# Side-chain changes in a minibinder against a MaoC family protein

The target is the MaoC family dehydratase N-terminal domain-containing protein from Candidatus Jordarchaeia archaeon.

Target sequence: MSYSGKTFPEFKVGDKLVSPSITVTESHITLFAGLSGDFNPLHTNEEFAQKMPFKGRIAHGMLTVSMESGFIGMLLAGTAIAFLEAEYKFKAPVKINDTIHTELEVAETKPVQKYDGGIVKFNMQIKNQRGETVVEGYATVMVSNKRPS

Starting binder sequence: SEVEPSVKITQDEDGRVTMRATVRIRDANGDELVLTRELRGDASGGASSLFAAFIRFSGELSSLIDAAWLAEASS

Predicted structure:
């Protein structure tokens, strides 16, 4: 079975892509705390977090980004040659039990003959169930002209 | 918001990853303070090296975001 990721010629500037929605659960936060070593009570202690400005536990910023980065990874399954860069601006906290999704727009495409492919820049927004942008930024990936055979 | 934490991640041709966190803090007078932290992953360790850099960076970013948002709430 071959991978079906999008190839470089399949992207046009202005293309829009929307991920499935996923709820950020206590399990996600606890597992990420264990993985990262970040057990700050803002993320792990509801009694403490209720006394803080956000009035409840919030997700680690990098958990939010990590959960949504998989959308680009699967979009380009088998066709991503190299991840080049990303920038994430954290606009608002993600609370436990918020539901989030990613919206992408192709901002730039540039053929690069050396790699038999090209650079695709995706503008990115992660939004919660209230339509608020919690993260905005971009990701730039070198994408192959061909799927693997 | 008056406080804007951001993270930039780059990967060079050797697989080395650089992570840079920036927090911009603007007060009511429009004056701006910029705080920056940078972490680099060692490509010689492969996936393990990138993971270790991600772990350290996540802790650094969480501290910067927490401090920034707590400062905003106090003003």
């Amino acid at each position: 079975m071959s991978y079906s990721g999008k190839t470089f010629p399949e992207f046009k500037v202005g293309d829009k892509l929307v991920s499935p929605s996923i709820t950020v659960t206590e399990s996600h936060i606890t597992l990420f705390a264990g993985l990262s070593g970040d057990f700050n009570p803002l993320h792990t202690n509801e009694e403490f977090a209720q006394k803080m400005p956000f009035k409840g536990r919030i997700a680690h910023g990098m958990l939010t980004v990590s959960m949504e980065s998989g959308f680009i990874g699967m979009l380009l399954a088998g066709t991503a040659i190299a991840f080049l860069e990303a920038e994430y601006k954290f606009k608002a906290p993600v609370k436990i039990n918020d539901t989030i999704h990613t919206e992408l727009e192709v901002a730039e495409t540039k053929p690069v003959q050396k790699y038999d492919g090209g650079i695709v820049k995706f503008n990115m927004q992660i939004k919660n169930q209230r339509g608020e942008t919690v993260v905005e930024g971009y990701a730039t990936v070198m994408v192959s002209n061909k799927r693997p055979s | 918001s008056e406080v804007e934490p951001s993270v930039k991640i780059t990967q060079d041709e050797d697989g080395r990853v650089t992570m840079r966190a920036t927090v911009r803090i603007r007060d009511a007078n429009g004056d701006e303070l910029v705080l920056t932290r940078e972490l680099r992953g060692d490509a010689s360790g492969g996936a393990s090296s990138l993971f270790a850099a991600f772990i350290r960076f996540s802790g650094e970013l969480s501290s910067l975001i927490d401090a920034a948002w707590l400062a905003e709430a106090s003003s």

All structures and effects on binding described here are computed, and none has been measured.

## Step 1: F51I

Phe51, in the binder's helix, rests against target Leu35. With isoleucine there, the design ties in silico with the starting sequence, which remains the current lead. Ile51 finds no lasting partner, so the ring's contact seems dispensable.

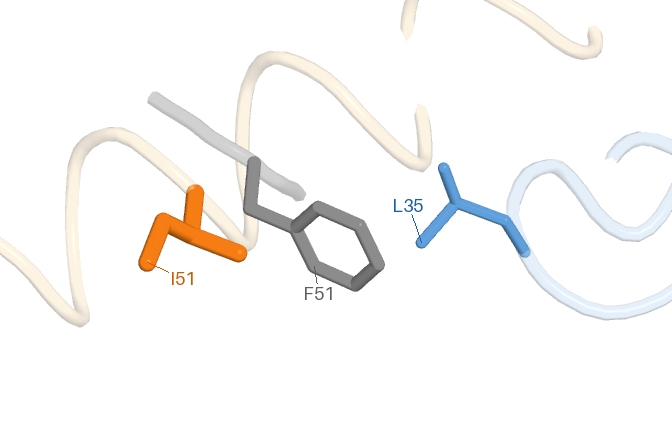
F51I beside target Leu35, with the old side chain gray, the new one orange and target residues blue. The close-ups each come from a single predicted structure, whose polar contacts are dashed; some don't hold up in repeat predictions, and the text doesn't count them.

## Step 2: P5Y+K8L+I9N+I55S

Binder loop residue Pro5 meets target Phe90, and strand residue Lys8 forms a salt bridge with target Glu85. Its neighbor Ile9 touches target Phe83 and pairs backbones with Ala86, while helical Ile55 covers target Leu35 and Ser36. The combination underperforms in silico and yields no reliable pose. Making both isoleucines polar may cost hydrophobic burial, but no change is isolated.

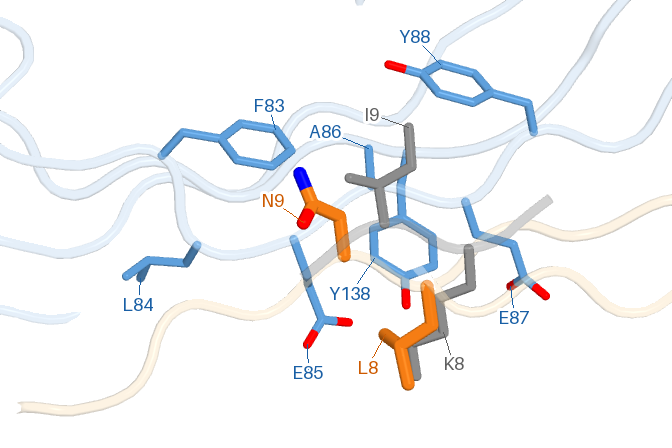
I9N and K8L, laid onto the earlier pose, near target Phe83 through Tyr88 and Tyr138.

## Step 3: E4D

Glu4, in the binder's opening loop, forms a salt bridge with target Lys91. Shortening it leaves computed performance level, and the change is not kept. Asp4 loses the bridge, which suggests that this ion pair contributes little.

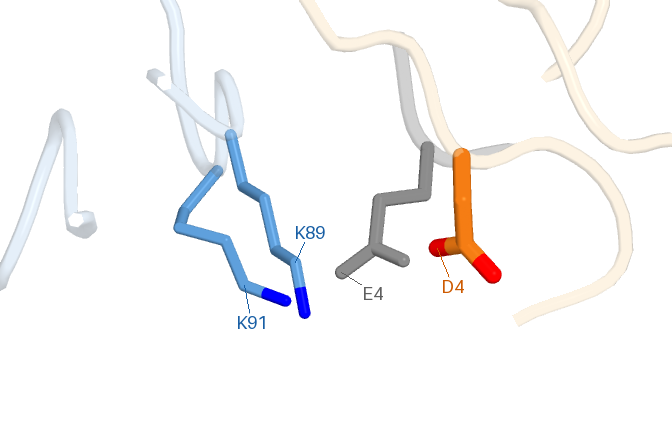
E4D with target Lys89 and Lys91.

## Step 4: P5Y

Binder Pro5 lies against target Phe90 and hydrogen-bonds to it through the backbone. The tyrosine variant matches the current lead in silico without replacing it. Tyr5 keeps both interactions, so the main chain probably matters more here than the side chain.

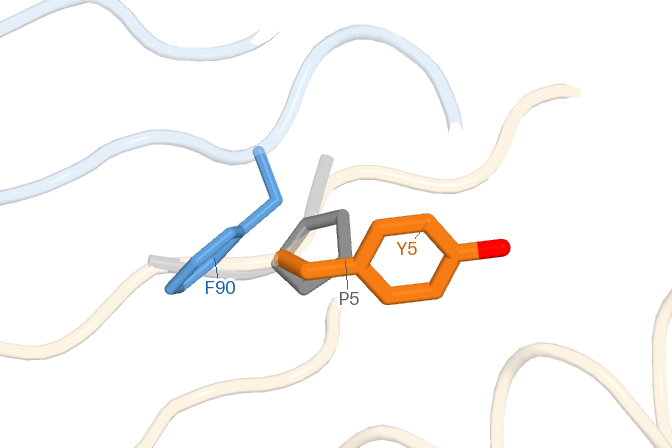
P5Y beside target Phe90.

## Step 5: F51Y

This change adds a hydroxyl to binder Phe51, the ring on target Leu35. The prediction scarcely moves, and phenylalanine stays. Tyr51 only grazes Leu35, again implying a minor contact.

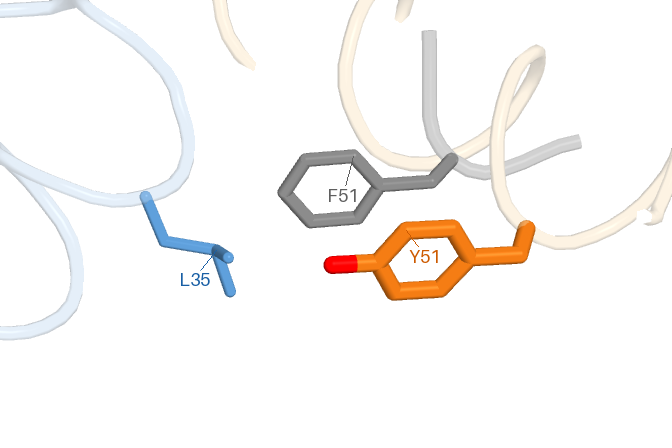
F51Y near target Leu35.

## Step 6: T10M

In the binder's strand, Thr10 leans on target Glu85. Methionine performs comparably in silico and is set aside. It keeps that contact, and small shifts along the binder's loop and helix bring no apparent net benefit.

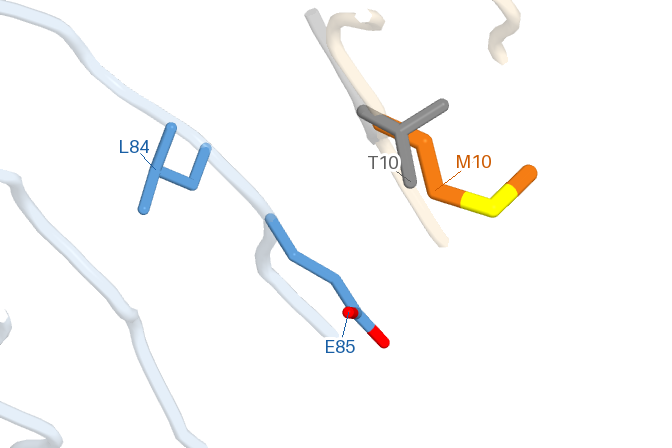
T10M with target Leu84 and Glu85.

## Step 7: F51L

Leucine replaces binder Phe51 opposite target Leu35. The computed result is a draw, leaving the current lead in place. Like isoleucine, Leu51 makes no persistent contact, so an aromatic ring appears unnecessary.

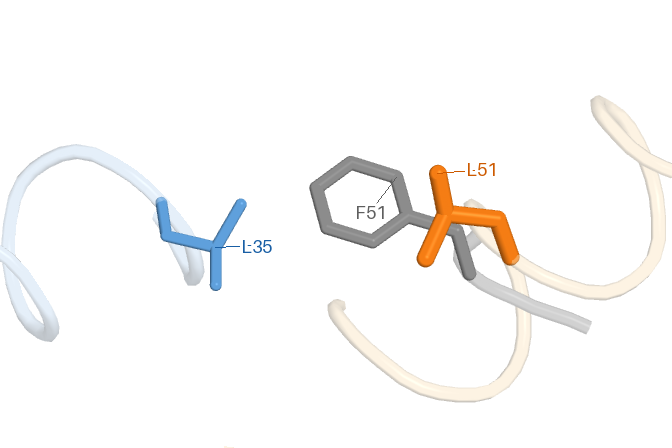
F51L near target Leu35.

## Step 8: S6G

Binder Ser6 sits early in the strand, against target Lys89. The glycine variant underperforms in silico, and its placement is uncertain. Glycine's flexibility plausibly loosens a strand that must stay extended to pair with the target.

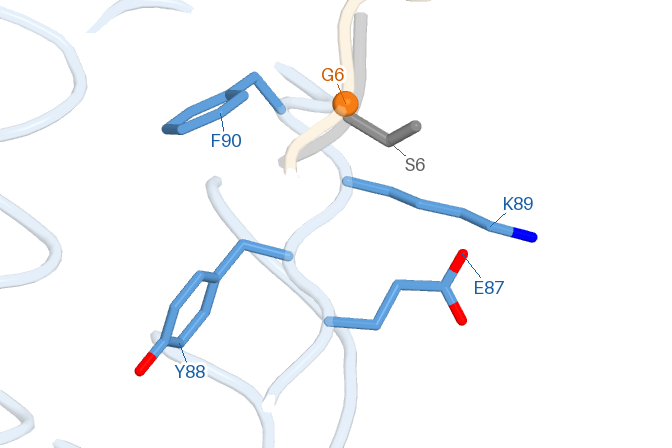
S6G with target Glu87 through Phe90.

## Step 9: K8P

Binder Lys8 lies mid-strand across target Glu85 and Glu87, pairing its charge with Glu85. With proline, the design underperforms in silico by a wide margin, and no dependable complex emerges. Proline lacks an amide hydrogen and restricts the backbone, so it probably disrupts the strand itself.

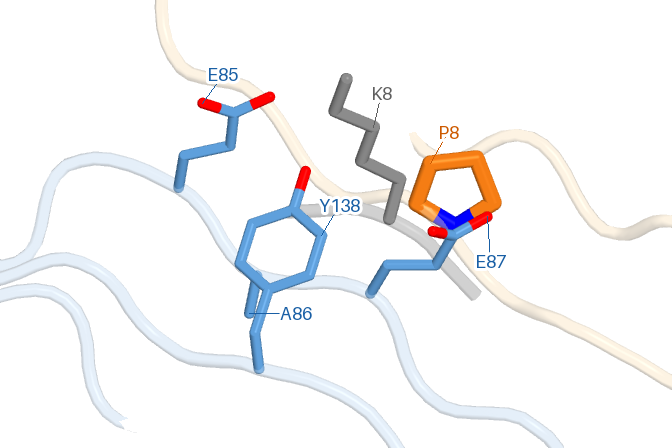
K8P with target Glu85, Ala86, Glu87 and Tyr138.

## Step 10: S62R

From the binder's helix, Ser62 hydrogen-bonds to target Asp38 and His43. Arginine comes out even in silico and is not adopted. It forms a salt bridge with Asp38 and reaches target Asn40, but the His43 bond disappears and binder Ser58 and Ile65 lose packing. Gains and losses may cancel.

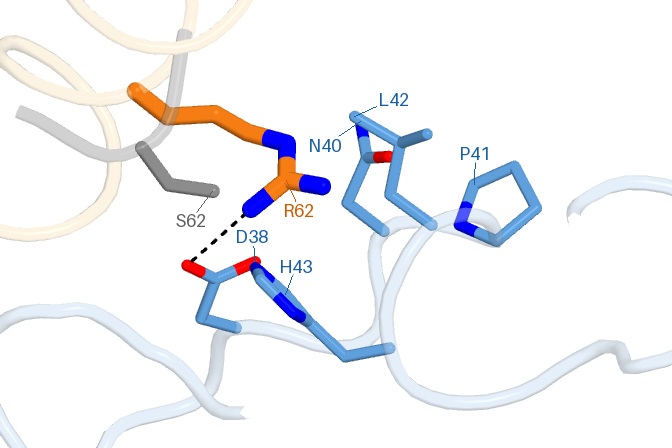
S62R with target Asp38 and Asn40 through His43.

## Step 11: I55H

Binder Ile55 spans target Leu35 and Ser36. Histidine makes no appreciable difference in silico, so isoleucine remains. His55 retains only the Leu35 contact, suggesting that this site tolerates some polarity.

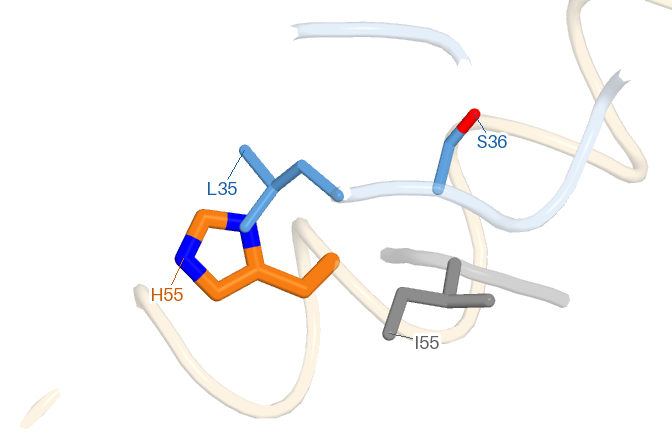
I55H beside target Leu35 and Ser36.

## Step 12: K8L

Leucine removes the charge that binder Lys8 offers to target Glu85. The variant keeps pace in silico, and the current lead stands. Leu8 still lies across target Glu85 and Glu87, so the salt bridge seems optional, supporting a backbone explanation for K8P. Since P5Y is also neutral alone, the loss in step 2 likely involves I9N, I55S or an interaction among the changes.

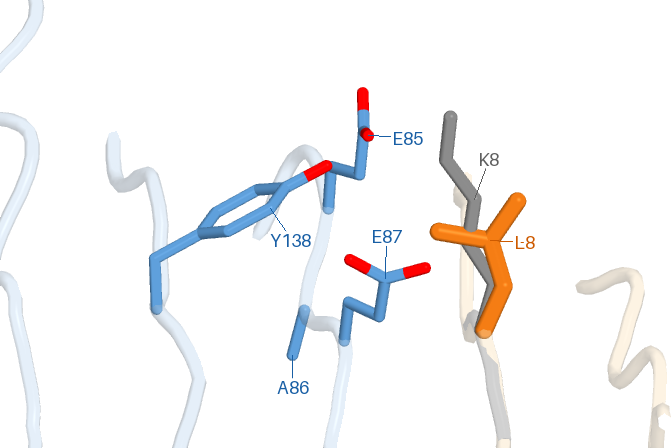
K8L with target Glu85, Ala86, Glu87 and Tyr138.

## Step 13: G46A

Gly46, in the loop before the binder's helix, has no stable contact with the target. Alanine is neutral in silico and is not retained. It too stays clear of the target, and the loop apparently accommodates its methyl group.

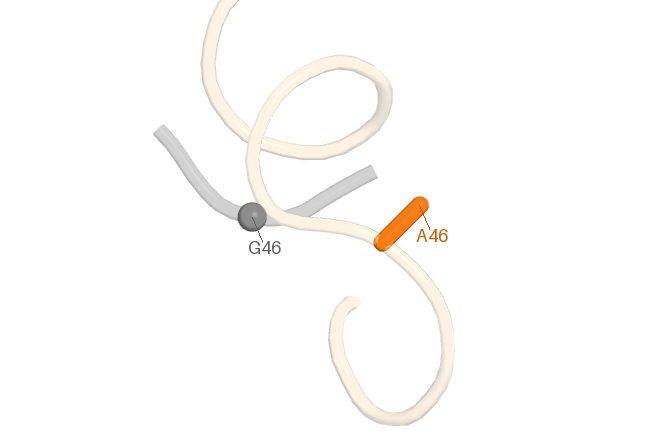
G46A, with no target residue near enough to draw.

## Step 14: P5M+Q11G+F51R+F54Y

Binder Pro5 and Gln11 make backbone hydrogen bonds to target Phe90 and Leu84, respectively, while binder Phe51 and Phe54 touch target Leu35 and Met62. Together the changes underperform in silico, leaving no trustworthy pose. Glycine may fray the strand, or the Tyr54 hydroxyl may suit its nonpolar surroundings poorly, but the effects cannot be separated.

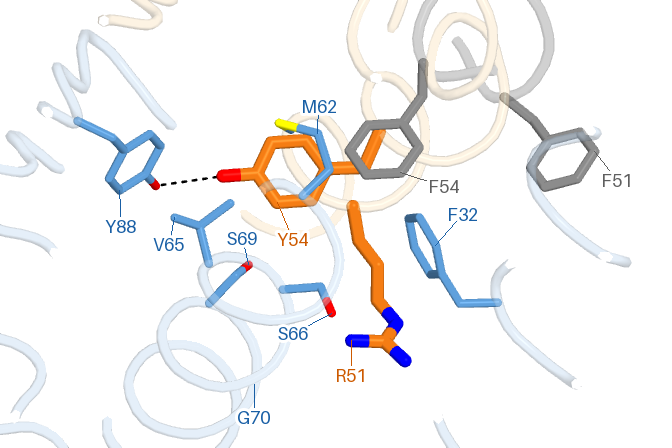
F54Y and F51R with target residues including Phe32, Met62, Val65 and Ser66.

## Step 15: S62D

Aspartate replaces binder Ser62, the hydrogen-bond partner of target Asp38 and His43. This design outperforms the starting sequence in silico and becomes the current lead.

Asp62 keeps the His43 bond, touches target His60 and hydrogen-bonds to the backbone of target Gly61 and Met62. Those residues begin a helix, where free amide groups typically welcome a carboxylate. This fit probably outweighs the repulsion from nearby Asp38, and it is one that arginine cannot supply.

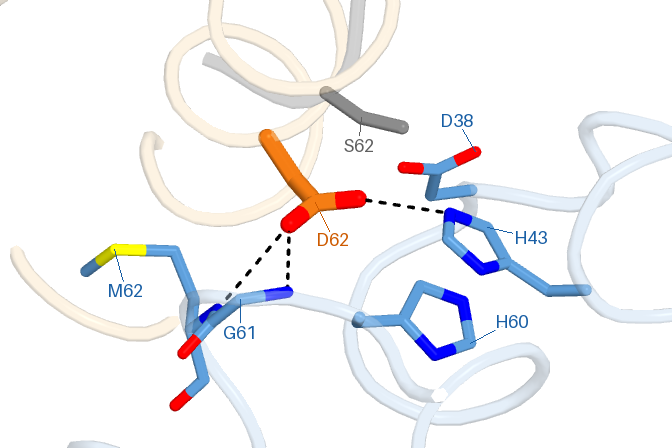
S62D among target Asp38, His43, His60, Gly61 and Met62.

## Step 16: Q11R+L50I+D66E+W69F

In the current lead, binder Gln11 touches target Phe83 and pairs with Leu84, while binder Leu50 has no steady partner. Further along the helix, Asp66 meets target Leu42 and His43, and Trp69 covers target Phe54 and Phe90 through Pro93. The set performs on a par in silico and is dropped.

Arg11 preserves the backbone bond, Ile50 remains unengaged, Glu66 only brushes target Asn40 and Phe48, and Phe69 settles on target Met52, Pro53 and Phe54. New contacts from binder Phe57 and Ser58 may offset those lost.

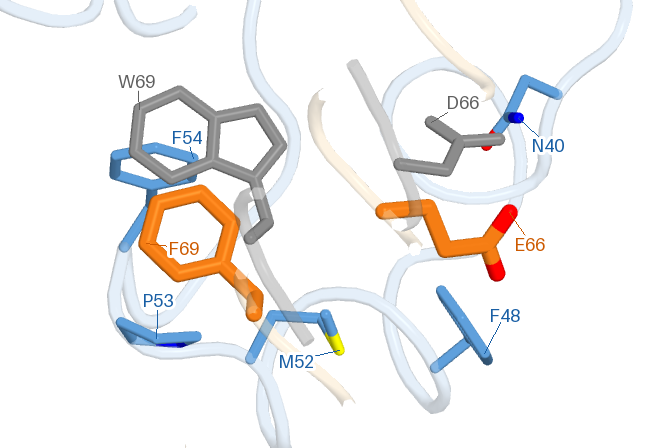
W69F and D66E, with the old binder laid onto the new pose, near target Asn40, Phe48 and Met52 through Phe54.

## Step 17: Q11V

Binder Gln11 ends the paired stretch of strand, touching target Phe83 and bonding to the Leu84 backbone. Valine outperforms it in silico by a large margin and joins Asp62 in the current lead.

Val11 has the same partners, while binder Asp62, Asp66 and Trp69 gain contacts with target Met62, Asn40 and Ile58, respectively. A β-branched, nonpolar residue likely steadies the strand and suits the Phe83 ring better than a flexible amide does.

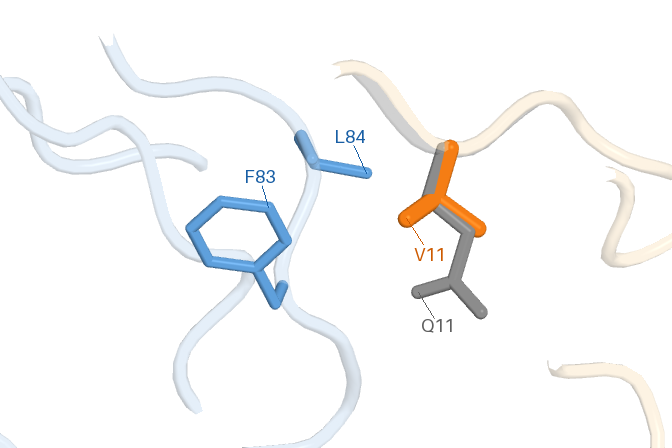
Q11V beside target Phe83 and Leu84.

## Step 18: K8R+A47L+R56A+E72K

Binder Lys8 contacts target Glu85 and Glu87, whereas Ala47, Arg56 and Glu72 in the binder's helix have no regular target partners. The combination outperforms the current lead in silico, and all four changes are carried forward.

Arg8 keeps the Glu85 salt bridge, Leu47 skims target Ala80 and Phe83, and Ala56 and Lys72 stay off the interface. These contacts do not clearly explain the gain, and no single change can be credited.

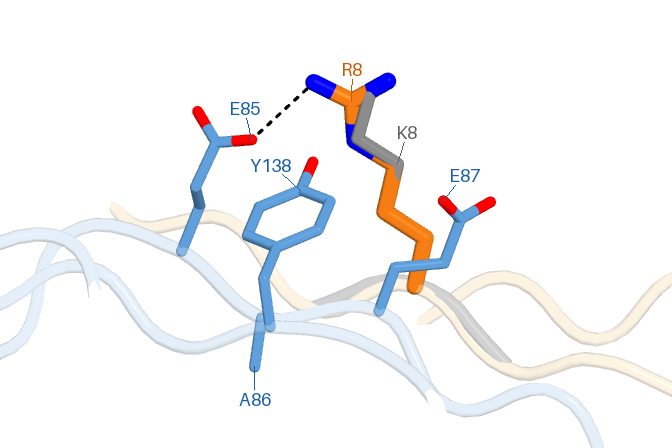
K8R with target Glu85, Ala86, Glu87 and Tyr138.

## Step 19: G46S

Binder Gly46, now next to Leu47, still makes no lasting target contact. Serine sharply underperforms in silico and is discarded. Ser46 is also unengaged, and the loss of packing between binder Glu4 and target Lys91 hardly explains the drop. Alanine is tolerated in the starting sequence, so the cause may be serine itself or a loop made less forgiving by the intervening changes.

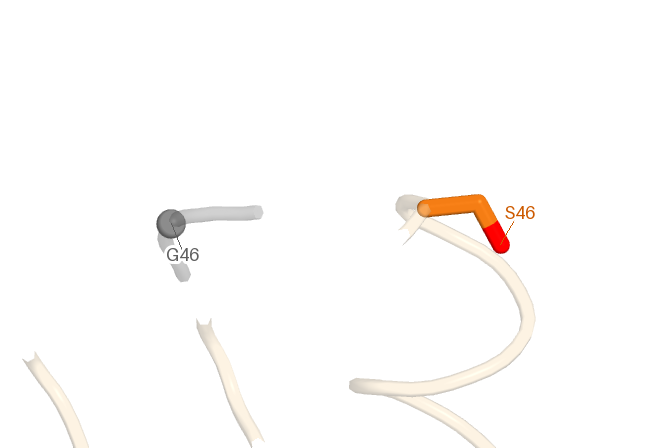
G46S, with the old binder laid onto the new pose and no target residue near enough to draw.

## The resulting design: K8R+Q11V+A47L+R56A+S62D+E72K

The design from step 18 is the best overall. It far outperforms the start in silico, and its interface is predicted with confidence.

Final binder sequence: SEVEPSVRITVDEDGRVTMRATVRIRDANGDELVLTRELRGDASGGLSSLFAAFIAFSGELDSLIDAAWLAKASS

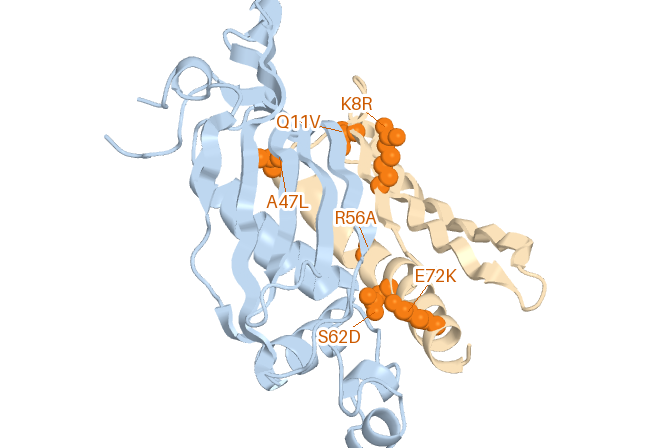
The final complex, with the target pale blue, the binder pale orange and side chains that differ from the start as orange spheres.

## What this target wants from a binder

The predictions favor an extended binder segment whose residues 5, 7, 9 and 11 pair backbones with target Phe90, Tyr88, Ala86 and Leu84. Nonpolar, β-branched side chains suit it, with Val7 against target Phe90 and both Ile9 and Val11 against target Phe83. Of these, only Val11 is supported by an isolated change. Position 8 accepts a basic residue or leucine.

On the binder's helix, the predictions favor aspartate at 62, facing target His43 and the backbone of Gly61 and Met62. Hydrophobic binder residues Phe54, Leu61 and Ile65 surround target Met62, binder Asp66 bonds to target His43, and binder Trp69 covers the patch around target Phe54 and Phe90, though none is varied alone. Binder positions 4, 5, 10, 51 and 55 tolerate the single changes tried.

The predictions argue against glycine at binder position 6, proline at 8, and the combined changes that put asparagine at 9 or glycine at 11. They also disfavor serine at 46 in the final design, even though that position lies outside the interface.